The starting design is a nanobody that sits across two neighboring features of 6,7-dimethyl-8-ribityllumazine synthase from Actinomycetes: a helix and a loop.

Target sequence: MSKEGLPEISVNGKGRKVAVIAAQWYGKVTDALTERASQTLEEAGAEVTVVRVPGTFELPVACARLADKFDAMIALGVVVRGGTPHFDYVCEGATQGLIQVMVDTGKPIGFGVLTCNTEQEAIDRSGLPGSAEDKGREAAEAVLATLEAIESV

Starting nanobody: QVQLVESGGGLVQAGDSLRLSCAASGLNSGTSAMGWFRQAPGREREFVASIFLRNGKTYGTDSVKGRFAISRDNAKNTMYLQMNSLKPEDTAVYYCAAAETSRNKPLKTYWGQGTQVTVSS

This is the structural model for those sequences.
Amino acid sequence: MSKEGLPEISVNGKGRKVAVIAAQWYGKVTDALTERASQTLEEAGAEVTVVRVPGTFELPVACARLADKFDAMIALGVVVRGGTPHFDYVCEGATQGLIQVMVDTGKPIGFGVLTCNTEQEAIDRSGLPGSAEDKGREAAEAVLATLEAIESV
Amino acid sequence: QVQLVESGGGLVQAGDSLRLSCAASGLNSGTSAMGWFRQAPGREREFVASIFLRNGKTYGTDSVKGRFAISRDNAKNTMYLQMNSLKPEDTAVYYCAAAETSRNKPLKTYWGQGTQVTVSS
């Protein structure tokens, strides 16, 4: 067992419905993020629905349209500098849009939008073997922990 | 505690097929994915293909798309890489890898010792 002493207090998803909304662009990474988020949610007992959208820019509208059906959402995407003509615009637009949806709906959105200078940087956060981080798991854990904190009051 | 042993490498001709095996022991519920990497002389180790253990979903890098297929036999805890239409550029040491994820720790990757694949033209 880990000796981290952290939320071993495990996240609890029982009774929660969570949508995992993932961009199709950079599918190797976004599919990995999707699998890691979905597995994390399912292991915590949550009911998971996966929705795919074309790209990161579509994540806010998908979250907005799905919010009424779910307790929380996870938004997964990858933007690589030089992979779109408007890197900074896409990154900022998606981030601000997702924040606006969270504020407007009062529902947590797990933030798994990776903004990178290279594809390798995205792979390194994907949870694939050899990567340094597991951002899909992290986004799912943050969402469930946030729901639990909100519901405890 | 996860141990990975590759086999099936060897010398083949361009256009041939070869199947690599990775025997795994010590897998646990924290093991989320397995995969293959390769390293050619003078180059960085590169991702080849992966499989997620929960649902069997697979991915492969673009340079091997359509030629290599990763699969797994759950009963034997063995992962395979089927390599078809081999090219001299596929010459490398191939490594089996497993990703273990933990709520309280960074992702940890276990590596095998590697098996040599040499494709002569």
């Amino acid at each position: 067992m880990s000796k981290e002493g952290l939320p071993e207090i495990s996240v609890n998803g029982k009774g929660r419905k969570v949508a995992v909304i993932a961009a199709q662009w950079y599918g190797k990474v976004t599919d990995a993020l999707t699998e890691r988020a979905s597995q994390t949610l399912e292991e915590a007992g949550a009911e998971v629905t996966v929705v795919r959208v074309p790209g990161t820019f579509e994540l806010p509208v998908a979250c907005a349209r799905l919010a009424d059906k779910f307790d929380a959402m996870i938004a997964l995407g990858v933007v690589v500098r030089g992979g779109t003509p408007h890197f900074d615009y896409v990154c900022e637009g998606a981030t601000q849009g997702l924040i606006q949806v969270m504020v407007d709906t009062g529902k947590p959105i797990g933030f798994g939008v990776l903004t990178c200078n290279t594809e390798q940087e995205a792979i390194d956060r994907s949870g694939l073997p050899g990567s340094a981080e597991d951002k899909g798991r992290e986004a799912a854990e943050a969402v469930l922990a946030t729901l639990e904190a909100i519901e405890s009051v | 505690q996860v141990q990975l042993v590759e086999s099936g490498g060897g010398l083949v001709q361009a256009g041939d097929s070869l199947r690599l095996s990775c025997a795994a022991s010590g897998l646990n519920s924290g093991t989320s994915a397995m995969g293959w990497f390769r390293q050619a002389p003078g180059r960085e180790r590169e991702f080849v293909a992966s499989i997620f253990l929960r649902n069997g979903k697979t991915y492969g890098t673009d340079s091997v798309k359509g030629r290599f297929a990763i699969s797994r036999d759950n009963a034997k805890n063995t992962m395979y890489l089927q390599m078809n239409s081999l090219k001299p550029e596929d010459t490398a040491v191939y490594y089996c890898a497993a990703a273990e994820t933990s709520r309280n720790k960074p992702l940890k990757t276990y590596w095998g010792q590697g098996t040599q694949v040499t494709v002569s033209s």

Numbering runs sequentially along each chain, without an antibody scheme. The binder's CDR2 lies along the helix around target Glu35, while CDR3 and framework Phe37 cover the loop around target Pro129. All structures and binding effects here are computed, and none has been tested experimentally. Mutations are always in the binder, and each mutant builds on the best design so far, the incumbent.

The first mutant is p.Ser50Gln/p.Ser102Phe/p.Lys105Tyr. Ser50 grazes target Leu128 and Pro129, Ser102 grazes target Arg137, and Lys105 rests on target Ser2. Next to the starting design, it is predicted to bind far worse. No reliable pose emerges, so crowding by the larger side chains is only a guess.

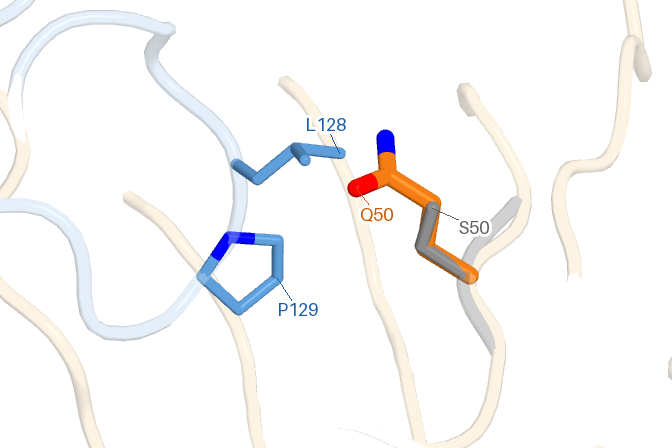
p.Ser50Gln overlaid on the starting pose near Leu128 and Pro129, with the old side chain gray, the new one orange and target residues blue. In every panel, a dashed line is a polar contact in that particular model; the description keeps to bonds found in a majority of the models.

In p.Phe52Tyr/p.Thr101Tyr/p.Arg103Lys, the original Phe52 lies against target Ala32, Glu35, Arg36 and Leu128, Thr101 hydrogen-bonds to target Asp134, and Arg103 makes only glancing contacts. The mutant performs better in the prediction and becomes the incumbent. Tyr52 keeps its predecessor's partners except Arg36, and Lys103 has no steady contact. Tyr101 packs against target Arg36, Gly127 and Asp134 and hydrogen-bonds to the Gly127 backbone. Bridging helix and loop may help, though the mutations share the credit.

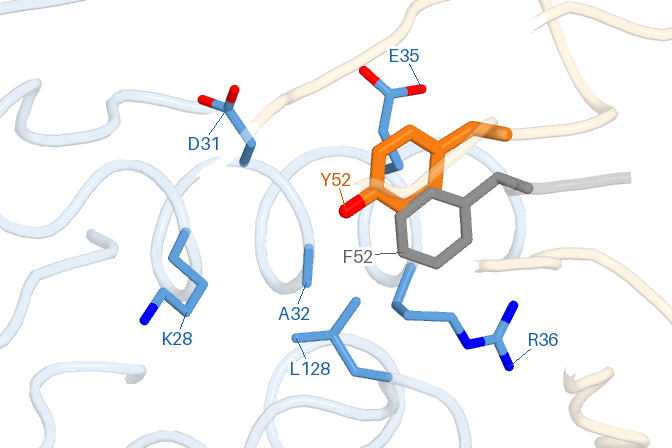
p.Phe52Tyr beside target Ala32, Glu35, Arg36 and Leu128.

Next comes p.Tyr52Gln/p.Ala98Leu/p.Leu107Phe, replacing the ring against the helix, an alanine skimming target Pro129 and a leucine on target Gly127. This is probably a far weaker binder than the incumbent. Leu98 adds no contact, while Phe107 extends to target Ser131 and Ala132. Gln52 hydrogen-bonds to the target's Asp31 backbone but gives up Ala32 and Leu128, nonpolar packing that may be missed.

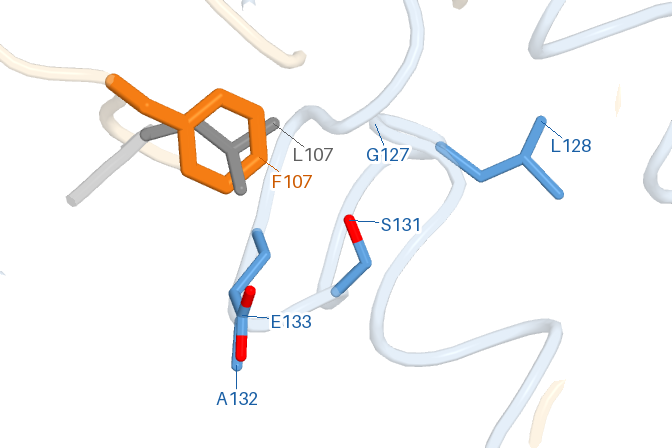
p.Leu107Phe near target Gly127, Ser131 and Ala132.

The mutant p.Tyr52Phe/p.Lys57Asn/p.Tyr101Ser removes both new tyrosines, along with a lysine that sits near the target's like-charged Arg52. It is predicted to bind worse than the incumbent. Asn57 hydrogen-bonds to target Glu35 and Phe52 regains target Arg36, but Ser101 holds only target Asp134. Removing a repulsion apparently cannot make up for the lost contacts.

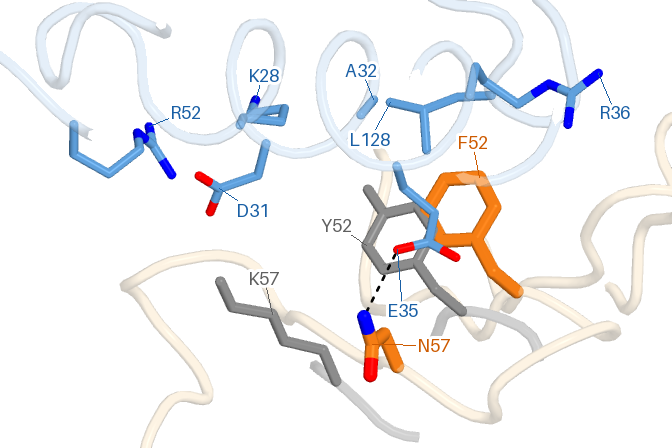
p.Tyr52Phe/p.Lys57Asn near target Glu35, Arg36 and Arg52.

With p.Tyr52Phe/p.Tyr101Ser/p.Ser102Arg, the same tyrosines go, as does a serine whose backbone hydrogen-bonds to target Arg137. Modeled performance is again worse. Ser101 hydrogen-bonds to target Arg36 and Arg137, while Arg102 only brushes Arg137, a like charge. Small polar contacts seem a poor substitute for a broad ring, although position 52 changes too.

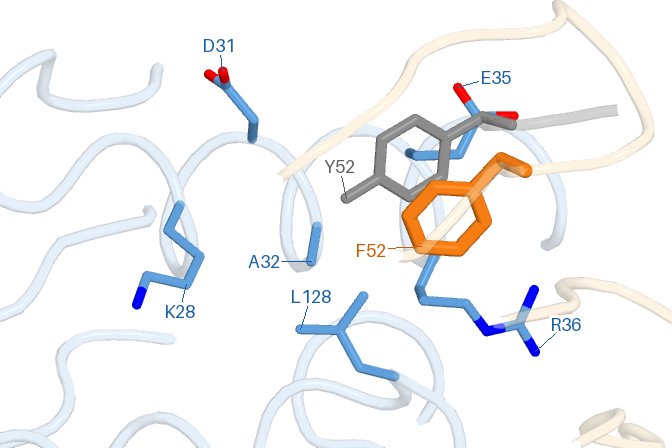
p.Tyr52Phe among target Ala32, Glu35, Arg36 and Leu128.

The combination p.Tyr52Phe/p.Lys57Asn/p.Tyr101Thr restores the starting residues at the two tyrosine sites and again removes the lysine near target Arg52. It is likely a far weaker binder than the incumbent. Thr101 hydrogen-bonds to target Asp134 and Arg137, and Asn57 scarcely reaches target Glu35. Only position 101 separates it from the earlier Asn57 mutant, and the contacts do not clearly explain why threonine costs more than serine.

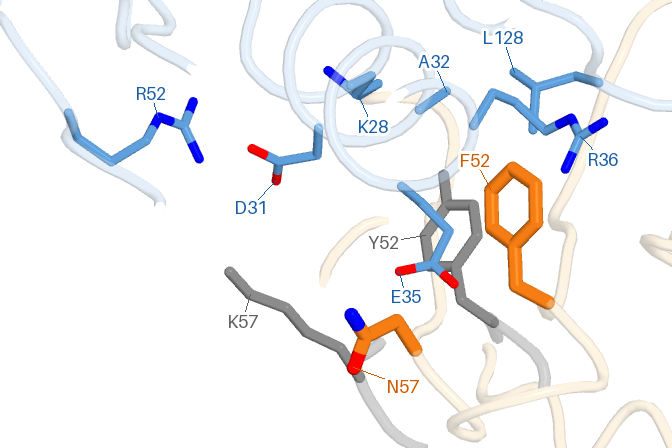
p.Tyr52Phe/p.Lys57Asn with target Asp31, Glu35 and Arg52.

In p.Asn104Ser/p.Thr109Asp, the outgoing Asn104 has no steady partner, whereas Thr109 packs against target Pro129 and Gly130 and hydrogen-bonds to the latter's backbone. Predicted binding is far worse than the incumbent's, with no dependable pose. A carboxylate is costly to bury and cannot donate a hydrogen bond as threonine can, making Asp109 the likelier cause.

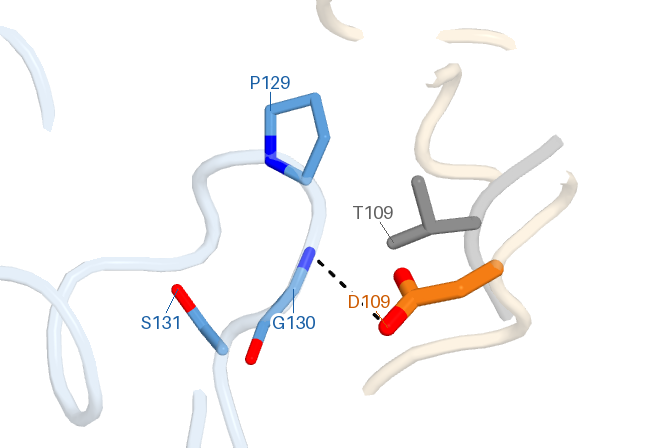
p.Thr109Asp by target Pro129, Gly130 and Ser131.

The mutant p.Ser50Asn/p.Tyr59Lys/p.Ala98Ser changes two small residues bordering target Leu128 and Pro129, plus a tyrosine that lies on target Gly27 and Lys28 and hydrogen-bonds to the Lys28 backbone. It performs far worse in the model and finds no convincing pose. Swapping a ring for a positive charge beside Lys28 could be responsible.

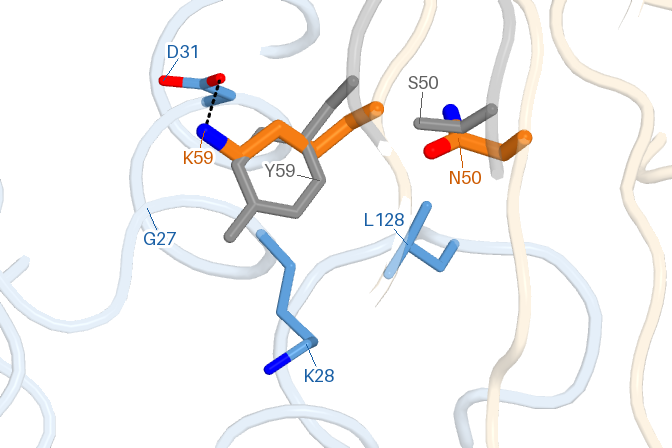
p.Tyr59Lys/p.Ser50Asn near target Gly27, Lys28 and Leu128.

Then p.Ser32Val/p.Arg54Asn/p.Asn55Ser alters a polar network. Ser32 hydrogen-bonds to target Gln39, Arg54 forms salt bridges with target Glu35 and Glu42, and Asn55 hydrogen-bonds to Glu35. The result is probably a far weaker binder, and its pose is uncertain. Losing both charge and reach along this acidic helix face is a plausible reason.

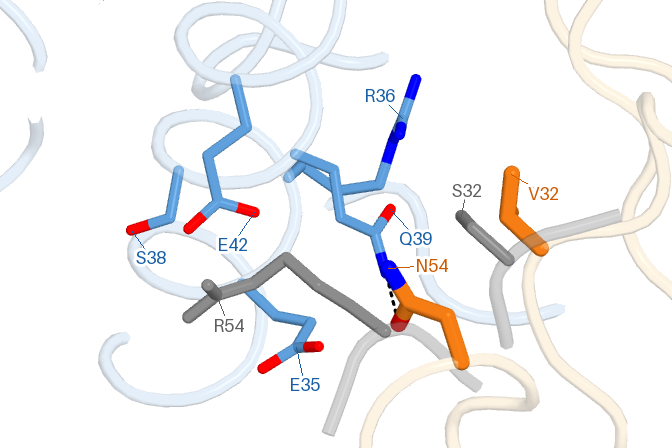
p.Arg54Asn/p.Ser32Val facing target Glu35, Gln39 and Glu42.

In p.Asn28Gly/p.Thr31Leu/p.Arg54Lys, that salt-bridging arginine changes alongside two CDR1 residues with no steady target contact. The mutant is predicted to bind better and takes over as incumbent. The pose shifts: Lys54 pairs with target Glu43, while Lys57 leaves target Arg52 to form a salt bridge with Glu35, which Tyr59 now hydrogen-bonds. Better charge matching may explain the gain, though Gly28 and Leu31, still out of contact, could help by reshaping CDR1.

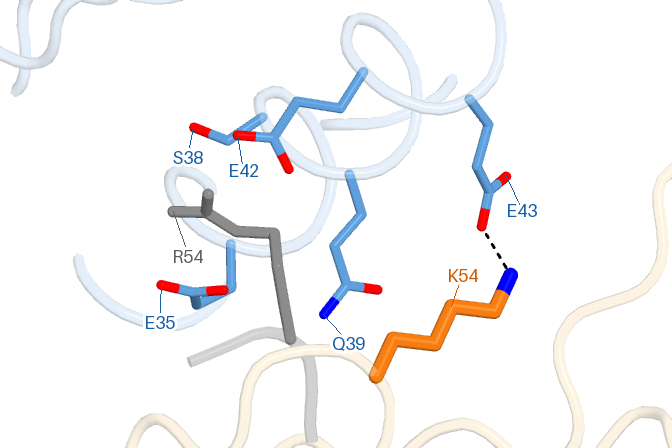
p.Arg54Lys near target Glu35, Glu42 and Glu43.

The pair p.Tyr52Asn/p.Tyr59Trp replaces two tyrosines that pack against target Glu35, with Tyr59 also hydrogen-bonding to it and touching target Asp31. Computed performance falls far below the incumbent's, and no pose is trustworthy. Asparagine offers less packing surface and tryptophan lacks the hydroxyl, so either could loosen the hold on Glu35.

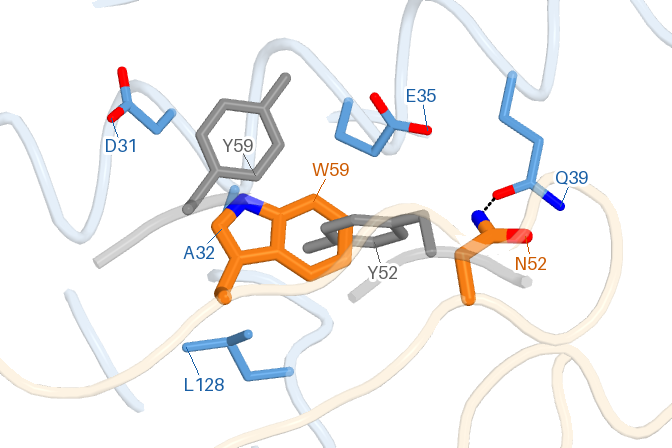
p.Tyr59Trp/p.Tyr52Asn around target Asp31 and Glu35.

With p.Ala97Met/p.Leu107Ile, the residues replaced are an alanine just brushing target Pro129 and a leucine against target Ser131. This is expected to be a far weaker binder, again without a settled pose. Methionine's length or isoleucine's branching might disturb CDR3, but the contacts cannot say.

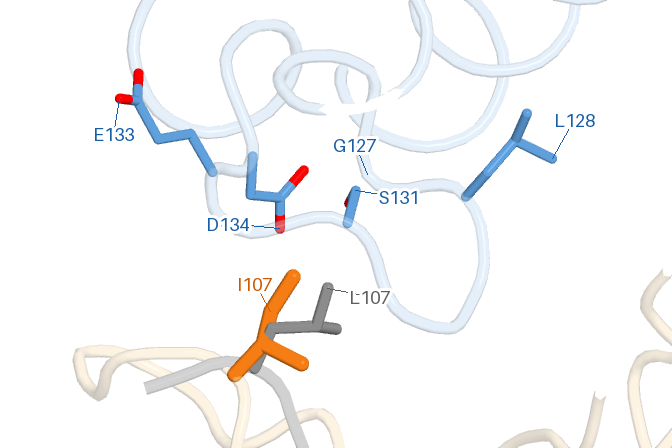
p.Leu107Ile near target Gly127, Ser131 and Glu133.

In p.Ser32Tyr/p.Asn104Ser, the outgoing Ser32 only grazes target Gln39, and Asn104 now rests on target Glu8. Predicted binding is better, making this the new incumbent. The pose shifts again. Tyr32 packs against target Arg36 and hydrogen-bonds to the Gly127 backbone, taking over from Tyr101, which now packs against and hydrogen-bonds to target Arg137. Lys54 loses its salt bridge, and Ser104 has no steady partner. The added ring is the likelier source of the gain, though it is never tested alone.

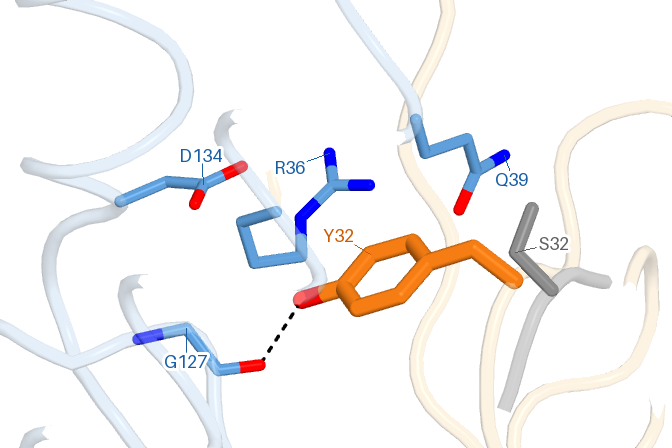
p.Ser32Tyr near target Arg36, Gln39 and Gly127.

The mutant p.Tyr52Phe/p.Lys57Arg/p.Tyr59Arg changes residues that all pack against target Glu35, including its salt-bridge partner Lys57 and hydrogen-bond partner Tyr59. It performs far worse than the incumbent in the prediction. Phe52 still touches Glu35, but Arg57 loses steady contact and Arg59 pairs with target Asp31 instead. That new salt bridge apparently cannot replace the bonds to Glu35.

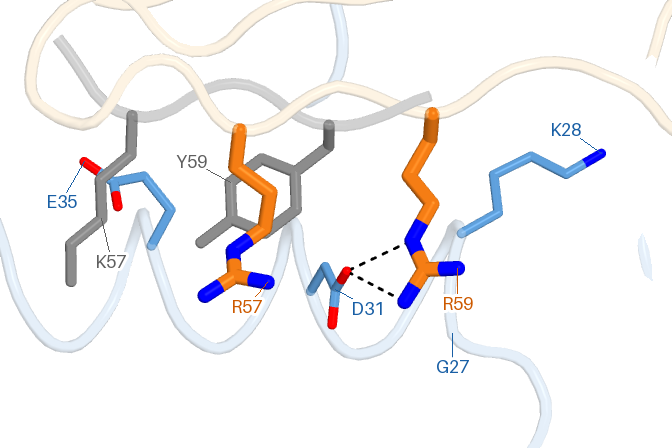
p.Tyr59Arg/p.Lys57Arg near target Lys28, Asp31 and Glu35.

In p.Ser50Thr/p.Lys54Tyr/p.Asn55Thr, the old Ser50 skims target Leu128, Lys54 skims target Gln39 and Glu43, and Asn55 hydrogen-bonds to target Glu35. This is probably a far weaker binder. Thr50 and Tyr54 pack more fully and Thr55 keeps the hydrogen bond, but Tyr59 lets go of Glu35. That loss, or the missing positive charge near the glutamates, may outweigh the extra packing.

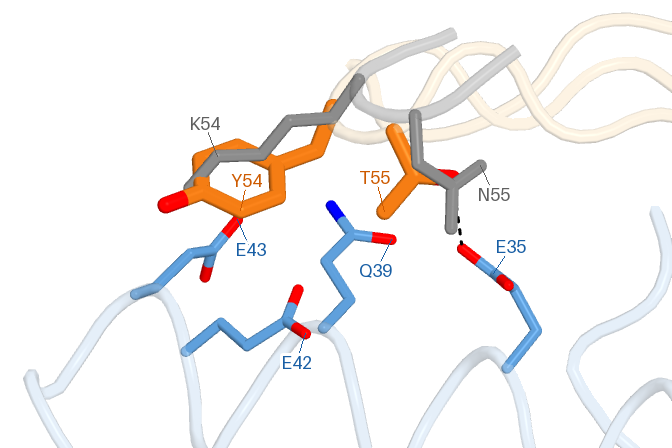
p.Lys54Tyr/p.Asn55Thr along target Glu35, Gln39, Glu42 and Glu43.

The mutant p.Gly35Asn/p.Ser50Gly/p.Asn55Ser replaces a glycine with no steady contact, the serine bordering target Leu128 and the asparagine bonded to target Glu35. It is predicted to bind far worse than the incumbent. Asn35 reaches target Pro129, Gly50 loses contact and Ser55 keeps the hydrogen bond. Framework Phe47 comes off target Lys28 and Leu128, suggesting a less snug fit.

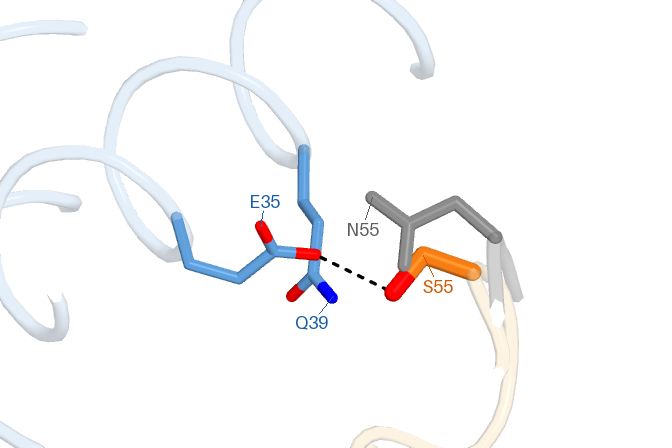
p.Asn55Ser beside target Glu35 and Gln39.

The best design overall therefore carries p.Asn28Gly/p.Thr31Leu/p.Ser32Tyr/p.Phe52Tyr/p.Arg54Lys/p.Thr101Tyr/p.Arg103Lys/p.Asn104Ser. It is predicted to bind far better than the start, with a confidently modeled interface.

Final nanobody: QVQLVESGGGLVQAGDSLRLSCAASGLGSGLYAMGWFRQAPGREREFVASIYLKNGKTYGTDSVKGRFAISRDNAKNTMYLQMNSLKPEDTAVYYCAAAEYSKSKPLKTYWGQGTQVTVSS

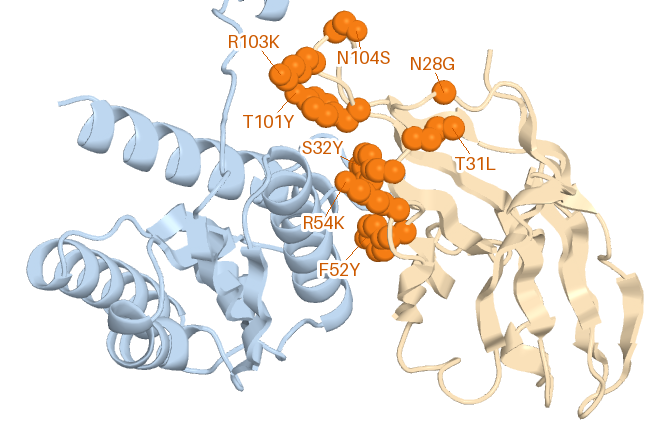
The final complex, with the target pale blue, the binder pale orange and side chains that differ from the start as orange spheres.

On this target, the predictions favor surrounding Glu35 with the binder's Tyr52 for packing, Asn55 and Tyr59 for hydrogen bonds, and Lys57 for a salt bridge. They favor tyrosines at binder positions 32 and 101, where rings can lie against target Arg36 and Arg137 while also making hydrogen bonds. The target's Leu128 to Gly130 stretch suits an uncharged cover of binder Phe37, Phe47, Ala99 and Thr109, with Leu107 alongside on target Glu133. A positive residue at binder position 54 appears preferable, even without a lasting salt bridge.

Since mutations come in groups, the cautions are tentative. The predictions discourage trading the interface tyrosines for small or charged residues, putting an acid at binder position 109, and changing the small binder residues at 35, 50, 97 and 98 that border the target loop.